# Shaping a nanobody against a DUF2442 domain

A cysteine in a short loop marked this site, with a strand on one side and hydrophobic helices on the other. It belonged to the target, a DUF2442 domain-containing protein from an unclassified Candidatus Hydrogenedentes bacterium. Our binder was a nanobody of 117 residues.

Target sequence: MIRIVEAKAHDDYTVSLVFEDGVQGVVDLSHLKDKGLFHAWSDKTFFLSLQLGGDGALRWGEDIEICPDALYLRVTGKTPEDLFSIPIPETTHA

Starting nanobody: QVQLVESGGGLVQSGDSLRLSCTASGRTDSIDRKGWYRQAPGKRRELVADIFRNGNTRYADSVKGRFTISRDNTKDTVYLQMNSLKPEDTAVYYCNAVDFELLMRYWGKGTQVTVSS

Co-folded model of the target and the binder:
């Protein structure tokens, strides 16, 4: 599972991201703001209140959790099939 | 929204089998990936197995050959067959679903699996 380690929301409905493997990018989320639960982003202050969870996912309030893997695909331009080539992290001694 | 409800957990002995079920309800037709995670006390939640819309599956190395993920799309249900259970498989098992178009990730409340020696 890919983790986000840094995230910042911007006024234009974009989010800057850093992933734990060092991949970085900006994702445009503006197309979601009129869909279902995302209509809450009409309040720009709410959108800017983005929280990065300890599990490496993005959250807004209690109801919106965005999957880090889905964002990774958007940033890298990869397909869901490309996720099969990303190994599931083994339980190793830390 | 999508709601996930797990069932099938319990207390078993080493070497036993269990089958977990997770039934999804709500807007389930857009789900691209379903899976099982587990979390033992004091450890991070880890991916155990997942199944993609096209039927492809992945397994953690620690469960390969013992666990099988499967689905029944007519019931919006995903299963985890767990054979040859070991004490180290003891954890809360969580159902997970991901919609890649909406970017949303959903979790079940979890079901406890306890394997005694």
């Amino acid at each position: 599972m890919i983790r986000i380690v840094e995230a910042k929301a911007h006024d234009d409905y974009t989010v800057s991201l850093v992933f734990e493997d060092g991949v970085q990018g900006v994702v445009d989320l503006s197309h979601l703001k009129d869909k279902g639960l995302f209509h809450a982003w009409s309040d720009k202050t709410f959108f800017l209140s983005l929280q990065l969870g300890g599990d490496g996912a993005l959250r807004w309030g209690e109801d919106i959790e965005i999957c880090p893997d889905a964002l990774y695909l958007r940033v890298t331009g990869k397909t869901p099939e490309d996720l099969f080539s990303i190994p599931i992290p083994e339980t190793t001694h830390a | 929204q999508v709601q996930l409800v797990e069932s099938g957990g319990g207390l078993v002995q080493s070497g036993d089998s269990l089958r977990l079920s997770c039934t999804a309800s709500g807007r389930t037709d857009s789900i691209d990936r379903k899976g099982w995670y587990r979390q033992a006390p004091g450890k991070r939640r880890e991916l155990v197995a997942d199944i993609f819309r096209n039927g492809n599956t992945r397994y953690a190395d620690s469960v390969k050959g013992r666990f099988t993920i499967s689905r029944d799309n007519t019931k919006d249900t995903v299963y985890l067959q767990m054979n040859s259970l070991k004490p180290e498989d003891t954890a809360v098992y969580y159902c997970n679903a991901v919609d890649f178009e909406l970017l949303m990730r959903y979790w079940g409340k979890g079901t406890q699996v306890t394997v005694s020696s």

Every structure and binding effect here came from computation, and none from experiment. Numbering runs sequentially along each chain, without an antibody scheme.

Mutations were always in the binder. At the outset, its CDR3 loop lay against the target's Cys67 and neighboring helices, CDR2 covered target Phe84, and CDR1 reached target Asp69.

## Step 1

Arg33Asn + Asn54Leu + Met104Lys: predicted binding deteriorated sharply versus the starting design. In CDR1, Arg33 had formed a salt bridge with target Asp69, which neutral asparagine could not reproduce. Lysine put a charge where CDR3's Met104 had met the target's hydrophobic Phe38 and Ile64, while CDR2's Asn54 had been peripheral. No reliable pose emerged, leaving the cause open.

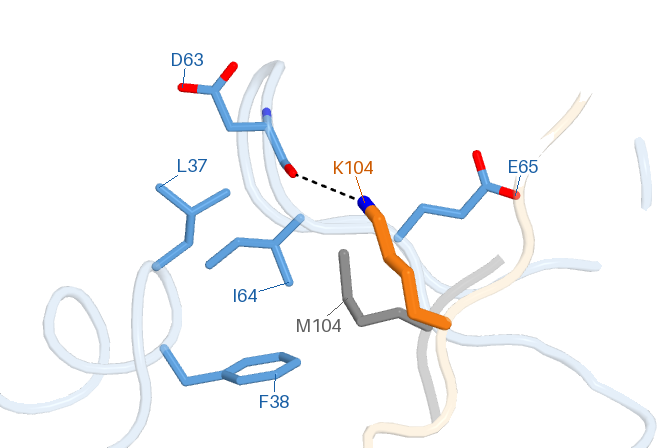
Met104Lys near target Phe38 and Ile64, with the old side chain in gray, the new one in orange and target residues in blue. These views use one predicted model apiece and draw its polar contacts as dashes; the description keeps to bonds found in a majority of the models.

## Step 2

With Phe52Trp, predicted affinity increased, and this variant became the running best. The CDR2 phenylalanine had rested on target Phe84; tryptophan also reached Pro80 and Leu83. Its larger ring probably covered more of this hydrophobic patch. Nearby, the binder's Phe100 picked up contact with target Asp69.

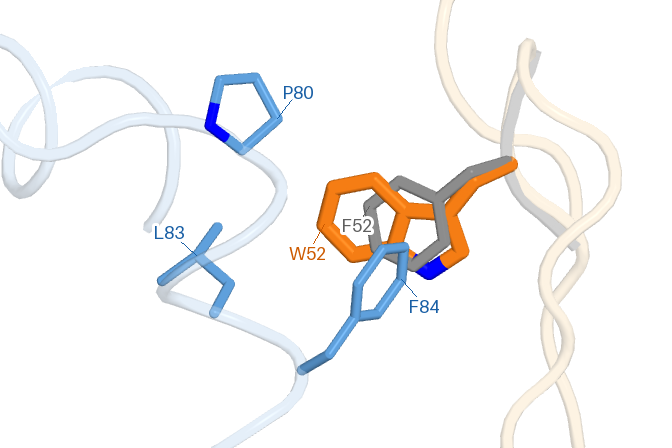
Phe52Trp beside target Pro80, Leu83 and Phe84.

## Step 3

Tyr59Met + Val98Met + Leu102Pro + Arg105Phe, compared with the running best, was predicted to reduce affinity greatly. The pose shifted. In CDR3, position 98 moved from target Cys67 to Ala70, and Pro102 met target His31. Position 105 traded its salt bridges and a backbone hydrogen bond with target Glu65 for hydrophobic contacts. CDR2's position 59 lost its faint contact, and the binder's Arg33 left target Asp69. The new packing apparently could not compensate.

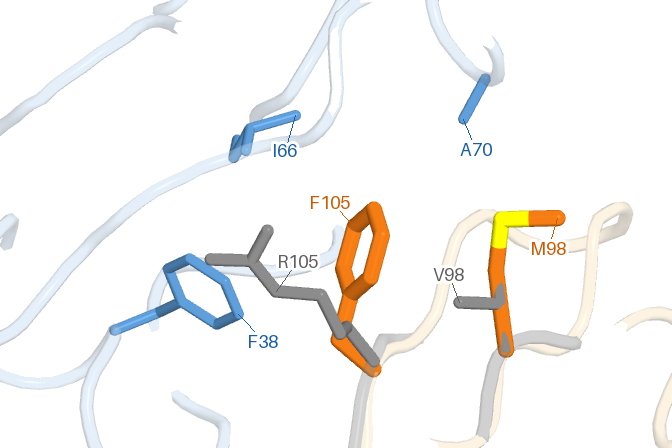
Arg105Phe and Val98Met near target Phe38, Ile66 and Ala70, with the old binder laid onto the new pose.

## Step 4

Once Arg33Tyr + Glu101His + Leu102Gly + Leu103Phe was in place, the binder was expected to bind far more loosely. No dependable pose was found. In CDR3, Leu103 had nestled among target Leu32, Ile66, Ala70 and Arg74, its backbone hydrogen-bonded to Cys67. A rigid ring may have crowded that space, but the Arg33 charge was gone too, and two neighboring loop residues had changed.

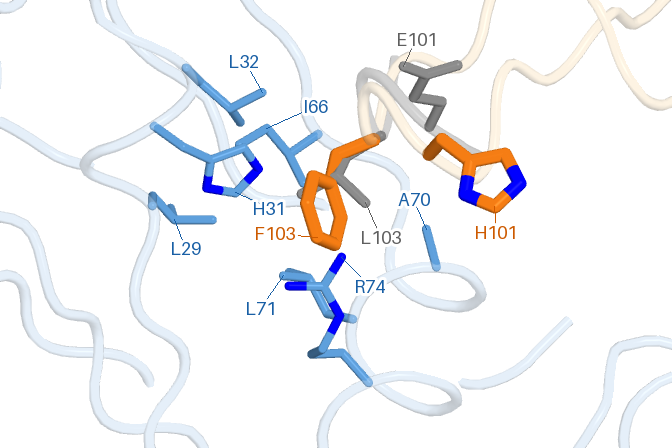
Leu103Phe and Glu101His near target Leu32, Ile66, Ala70 and Arg74.

## Step 5

Arg33Met + Asn56Ile + Arg105Ser left the nanobody a much weaker predicted binder. Methionine found no stable partner in place of the salt bridge to target Asp69. In CDR2, Ile56 still touched target Phe84. Ser105 kept the backbone hydrogen bond with target Glu65 but gave up salt bridges to Asp55 and Glu65. Losing charge pairs at either position could have mattered.

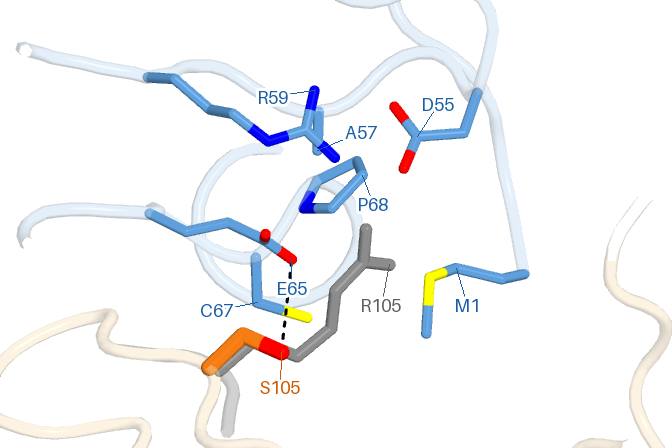
Arg105Ser near target Asp55, Arg59, Glu65 and Cys67.

## Step 6

Arg33Met + Asn56Val + Met104Leu + Arg105Ser: computed binding deteriorated steeply versus the running best. The same salt bridges disappeared, while Val56 stayed on target Phe84. Leu104 kept target Phe38 but lost Ile64, and position 105 no longer touched target Cys67. The shared arginine replacements were again plausible causes.

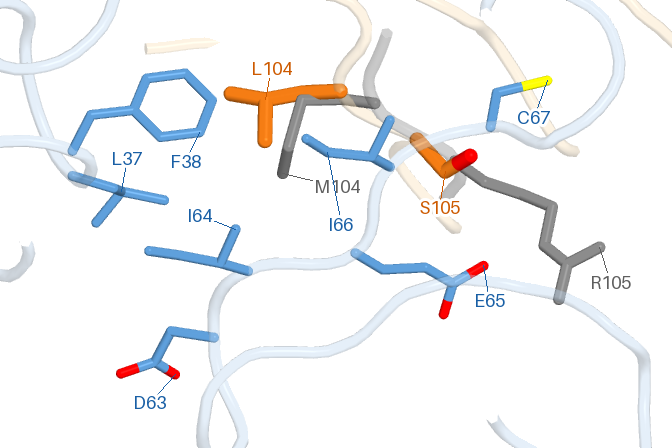
Arg105Ser and Met104Leu near target Phe38, Ile64, Glu65 and Cys67.

## Step 7

With Asn56Ser + Tyr59Leu + Glu101Ala, predicted affinity decreased greatly. The two CDR2 positions kept their contacts with target Phe84 and, faintly, Ile88. In CDR3, the backbone hydrogen bond between position 101 and target Arg74 disappeared. Glutamate may have helped hold the loop near that positive residue, although these modest contact changes did not fully explain the drop.

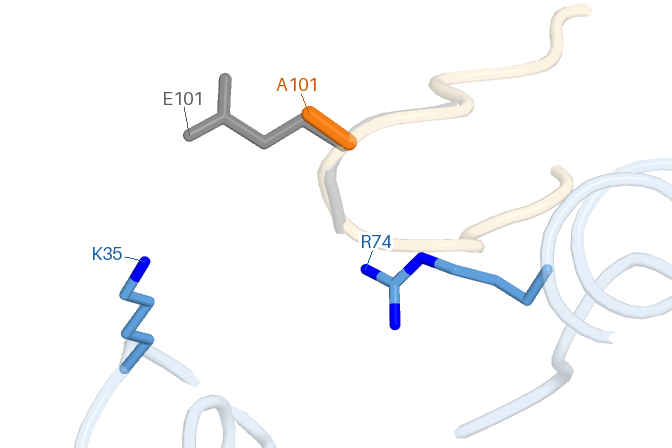
Glu101Ala near target Lys35 and Arg74.

## Step 8

Asn56Pro, compared with the running best, was predicted to reduce affinity. Both residues lay against target Phe84, so the contacts offered no explanation. Proline restricts the backbone and may have suited this version of CDR2 poorly.

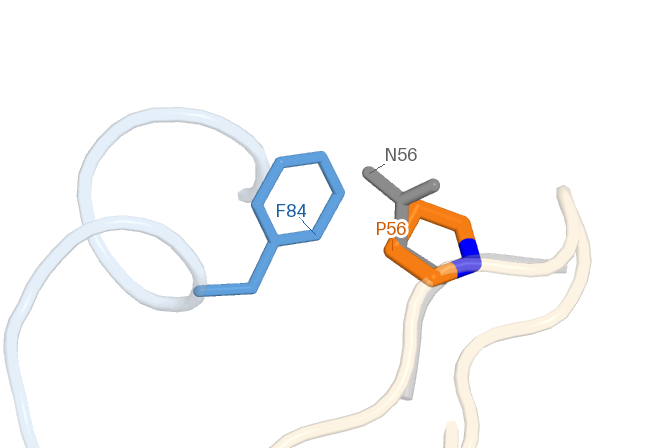
Asn56Pro beside target Phe84.

## Step 9

Once Met104Leu was introduced, the binder was expected to bind about as before, and the running best was retained. Leucine kept target Phe38 while letting go of Ile64. Hydrophobic contact with the ring therefore seemed sufficient at this CDR3 position.

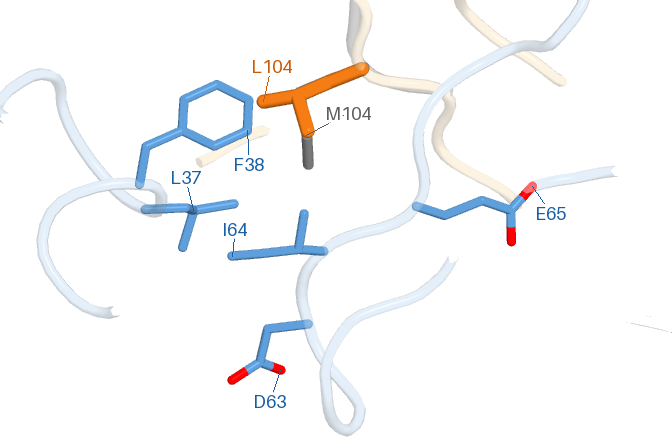
Met104Leu near target Phe38 and Ile64.

## Step 10

Trp52Met + Asn54Arg + Leu102Tyr + Met104Arg left a far weaker predicted binder. In CDR2, Met52 lost target Leu83 and Arg54 only grazed Glu81. In CDR3, Tyr102 met target Lys35, while Arg104 brought a charge against Phe38. The binder's Arg105 and Trp107 both lost hydrogen bonds to target Glu65, suggesting that this end of the loop had loosened.

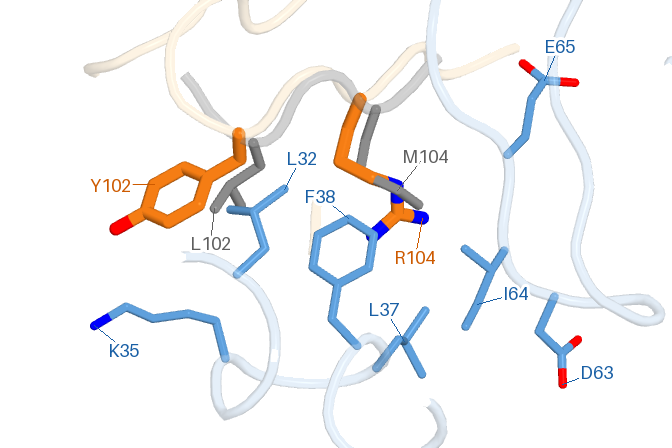
Met104Arg and Leu102Tyr near target Lys35, Phe38 and Glu65.

## Step 11

Arg33Asn + Arg58Val + Phe100Val: modelled binding deteriorated badly versus the running best. No credible pose remained. CDR3's Phe100 had spanned target Asp69, Ala70, Leu73 and Leu83, probably too broad a surface for valine. The mutations also removed the Arg33 charge and the CDR2 side chain that had hydrogen-bonded to the backbone of target Leu83.

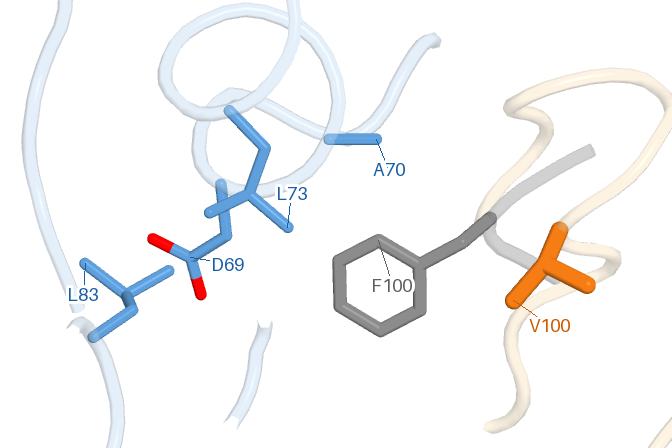
Phe100Val near target Asp69, Ala70, Leu73 and Leu83.

## Step 12

With Trp52Leu + Phe100Trp + Arg105Ser, predicted affinity increased, giving a new running best. Leu52 lay on target Pro80, Glu81 and Phe84. Trp100 kept target Asp69, Ala70 and Leu73 and reached Pro80 in place of Leu83. A smaller residue at 52 may have made room for the larger ring, though no mutation was isolated.

Ser105 preserved the backbone bond to target Glu65, shedding the salt bridges along with an unfavorable approach to target Arg59. Those bridges were thus dispensable here, which pointed toward Arg33Met as the likelier problem in steps 5 and 6.

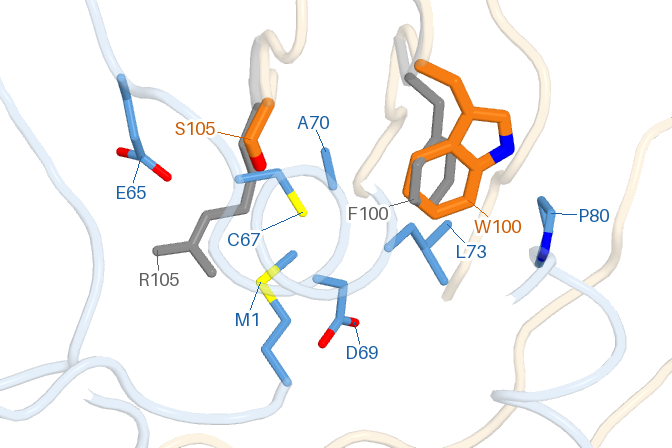
Phe100Trp and Arg105Ser near target Glu65, Cys67, Ala70, Leu73 and Pro80.

## Step 13

Ser30Gly + Asn56Pro + Arg58Val + Met104Leu, compared with the running best, was predicted to enhance affinity, and all four were carried forward. CDR1's position 30 had no lasting contact before or after. Pro56 moved from target Phe84 to Glu81. Val58 kept target Phe84 but lost Ile88 and the hydrogen bond to Leu83. Leu104 stayed on target Phe38, and the binder's Trp100 gained target Leu83.

The contacts did not clearly explain the gain. Proline had hurt alone in step 8, so its effect may have depended on its neighbors.

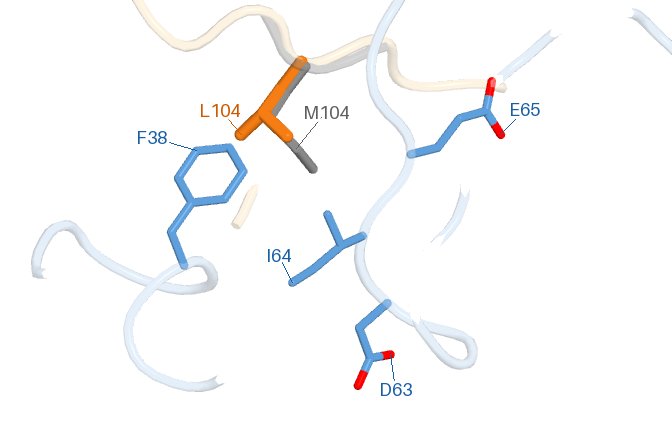
Met104Leu near target Phe38, Ile64 and Glu65.

## Step 14

Once Arg33Asn + Asp50Met + Leu104Tyr was in place, the binder was expected to bind much more loosely. The pose became uncertain. CDR2's Asp50 had touched target Phe84, and Leu104 had touched Phe38. Bulkier replacements might have crowded either contact, but losing the charge opposite target Asp69 was a recurring suspect.

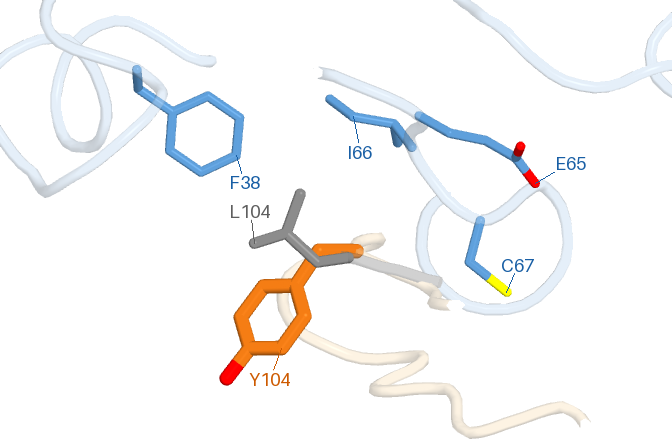
Leu104Tyr near target Phe38 and Glu65, with the variant laid onto the earlier design's pose.

## Step 15

Pro56Leu + Thr57Ile + Val58Arg + Trp100Phe left an about equally good predicted binder, and was not kept. In CDR2, Leu56 added target Phe84, Ile57 barely reached it, and Arg58 restored the hydrogen bond to target Leu83. Phe100 covered the same target residues as tryptophan. Either aromatic ring seemed workable there, although opposing effects could have cancelled.

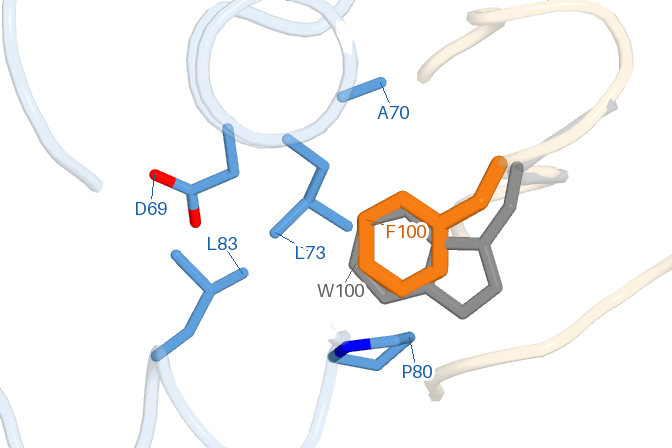
Trp100Phe near target Asp69, Ala70, Leu73, Pro80 and Leu83.

## Step 16

Leu52Asn + Val58Tyr + Asn96Glu + Leu103Phe: predicted binding deteriorated severely versus the running best. No trustworthy pose emerged, even with Arg33 intact. Polar asparagine probably suited target Pro80 and Phe84 poorly, and phenylalanine again enlarged the enclosed residue at 103. Added bulk at 58 or new charge at 96, where CDR3 had grazed target Met1, could also have contributed.

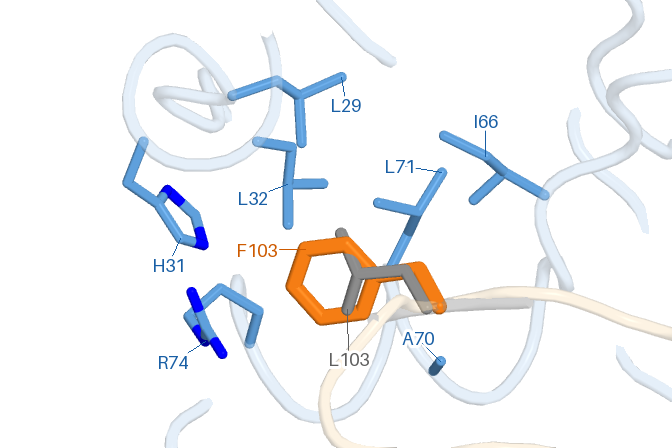
Leu103Phe near target Leu32, Ile66, Ala70 and Arg74.

## Step 17

With Arg33Thr + Leu102Thr + Leu103Ile + Leu104Tyr, predicted affinity decreased sharply. The complex could not be placed reliably. Three consecutive CDR3 leucines had changed, along with the arginine facing target Asp69. Isoleucine branches closer to the backbone than leucine and might have fitted poorly by target Leu32 and Ala70, but its effect could not be separated.

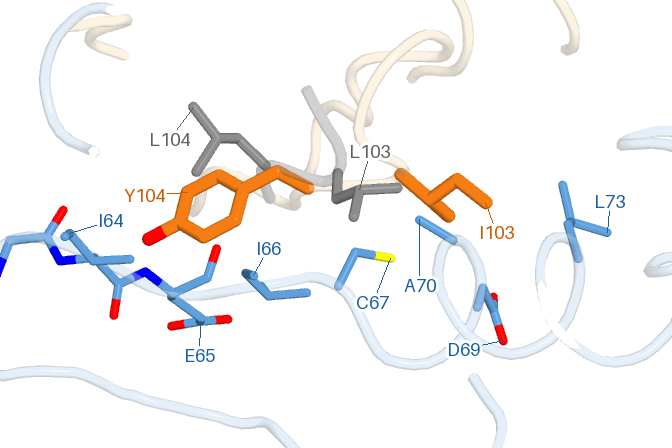
Leu103Ile and Leu104Tyr near target Ile66, Cys67 and Ala70, with the variant laid onto the earlier design's pose.

## Step 18

Thr57Ile, compared with the running best, was predicted to roughly preserve affinity, and was not carried forward. Both side chains merely brushed target Phe84, so extra hydrophobicity probably had little to work with. A backbone hydrogen bond between the binder's Trp100 and target Arg74 reappeared without clear benefit.

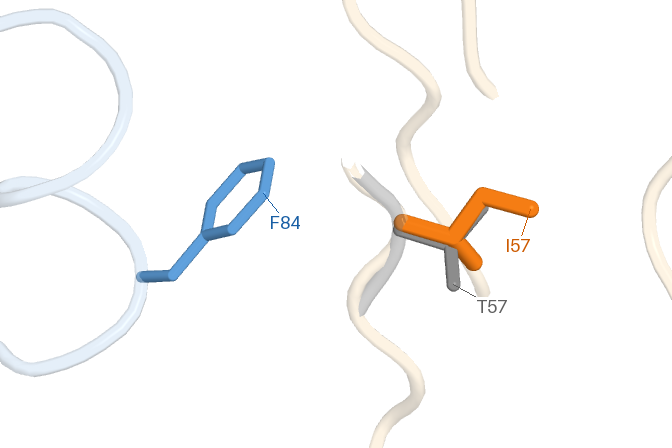
Thr57Ile beside target Phe84.

## Step 19

Once Leu52Asn + Glu101Ser + Leu103Phe + Leu104Gln was introduced, the binder was expected to bind far more loosely. Again, no convincing pose resulted. Polar residues replaced the leucines that had faced target Phe84 and Phe38, and the glutamate near target Arg74 was gone. Leu52Asn and Leu103Phe were shared with step 16, casting suspicion on both without distinguishing them.

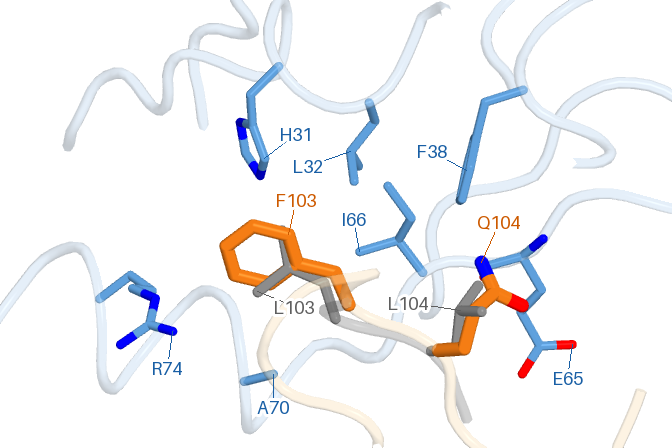
Leu103Phe and Leu104Gln near target Leu32, Phe38, Ala70 and Arg74.

## What the predictions favored

The best design came from step 13. It carried Ser30Gly + Phe52Leu + Asn56Pro + Arg58Val + Phe100Trp + Met104Leu + Arg105Ser, and was predicted to bind far better than the start, with a confidently modelled interface.

Final nanobody: QVQLVESGGGLVQSGDSLRLSCTASGRTDGIDRKGWYRQAPGKRRELVADILRNGPTVYADSVKGRFTISRDNTKDTVYLQMNSLKPEDTAVYYCNAVDWELLLSYWGKGTQVTVSS

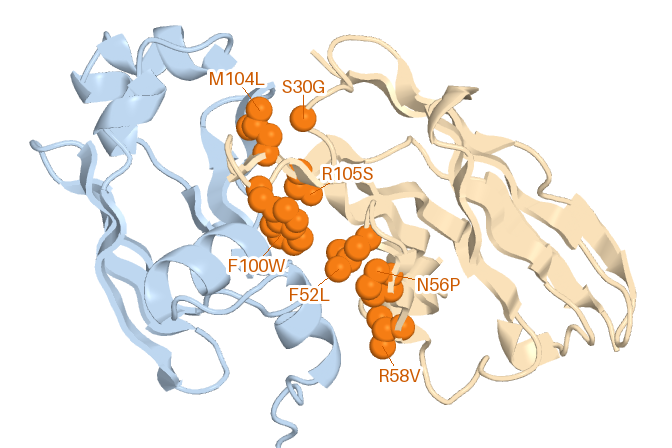
The final complex, with the target in pale blue, the binder in pale orange and side chains that differ from the start as orange spheres.

The predictions favored keeping the binder's Arg33 opposite target Asp69, and its Leu103 against target Leu32, Ala70 and Arg74. Every variant replacing either fared far worse, though always with other mutations present. The same held for the binder's Glu101 and Leu102.

Around those residues, the models favored hydrophobic coverage: an aromatic ring at binder position 100 over target Ala70 and Leu73, leucine or tryptophan at 52 against target Pro80 and Phe84, and leucine or methionine at 104 against target Phe38. Backbone hydrogen bonds joined binder positions 103 and 105 to target Cys67 and Glu65, and serine sufficed at 105. Position 57 offered little, while choices at 56 seemed to depend on context.

On this evidence, the changes to avoid were removing the positive charge at 33, shrinking the ring at 100, reshaping the leucine at 103, and placing polar or charged side chains at 52 or 104.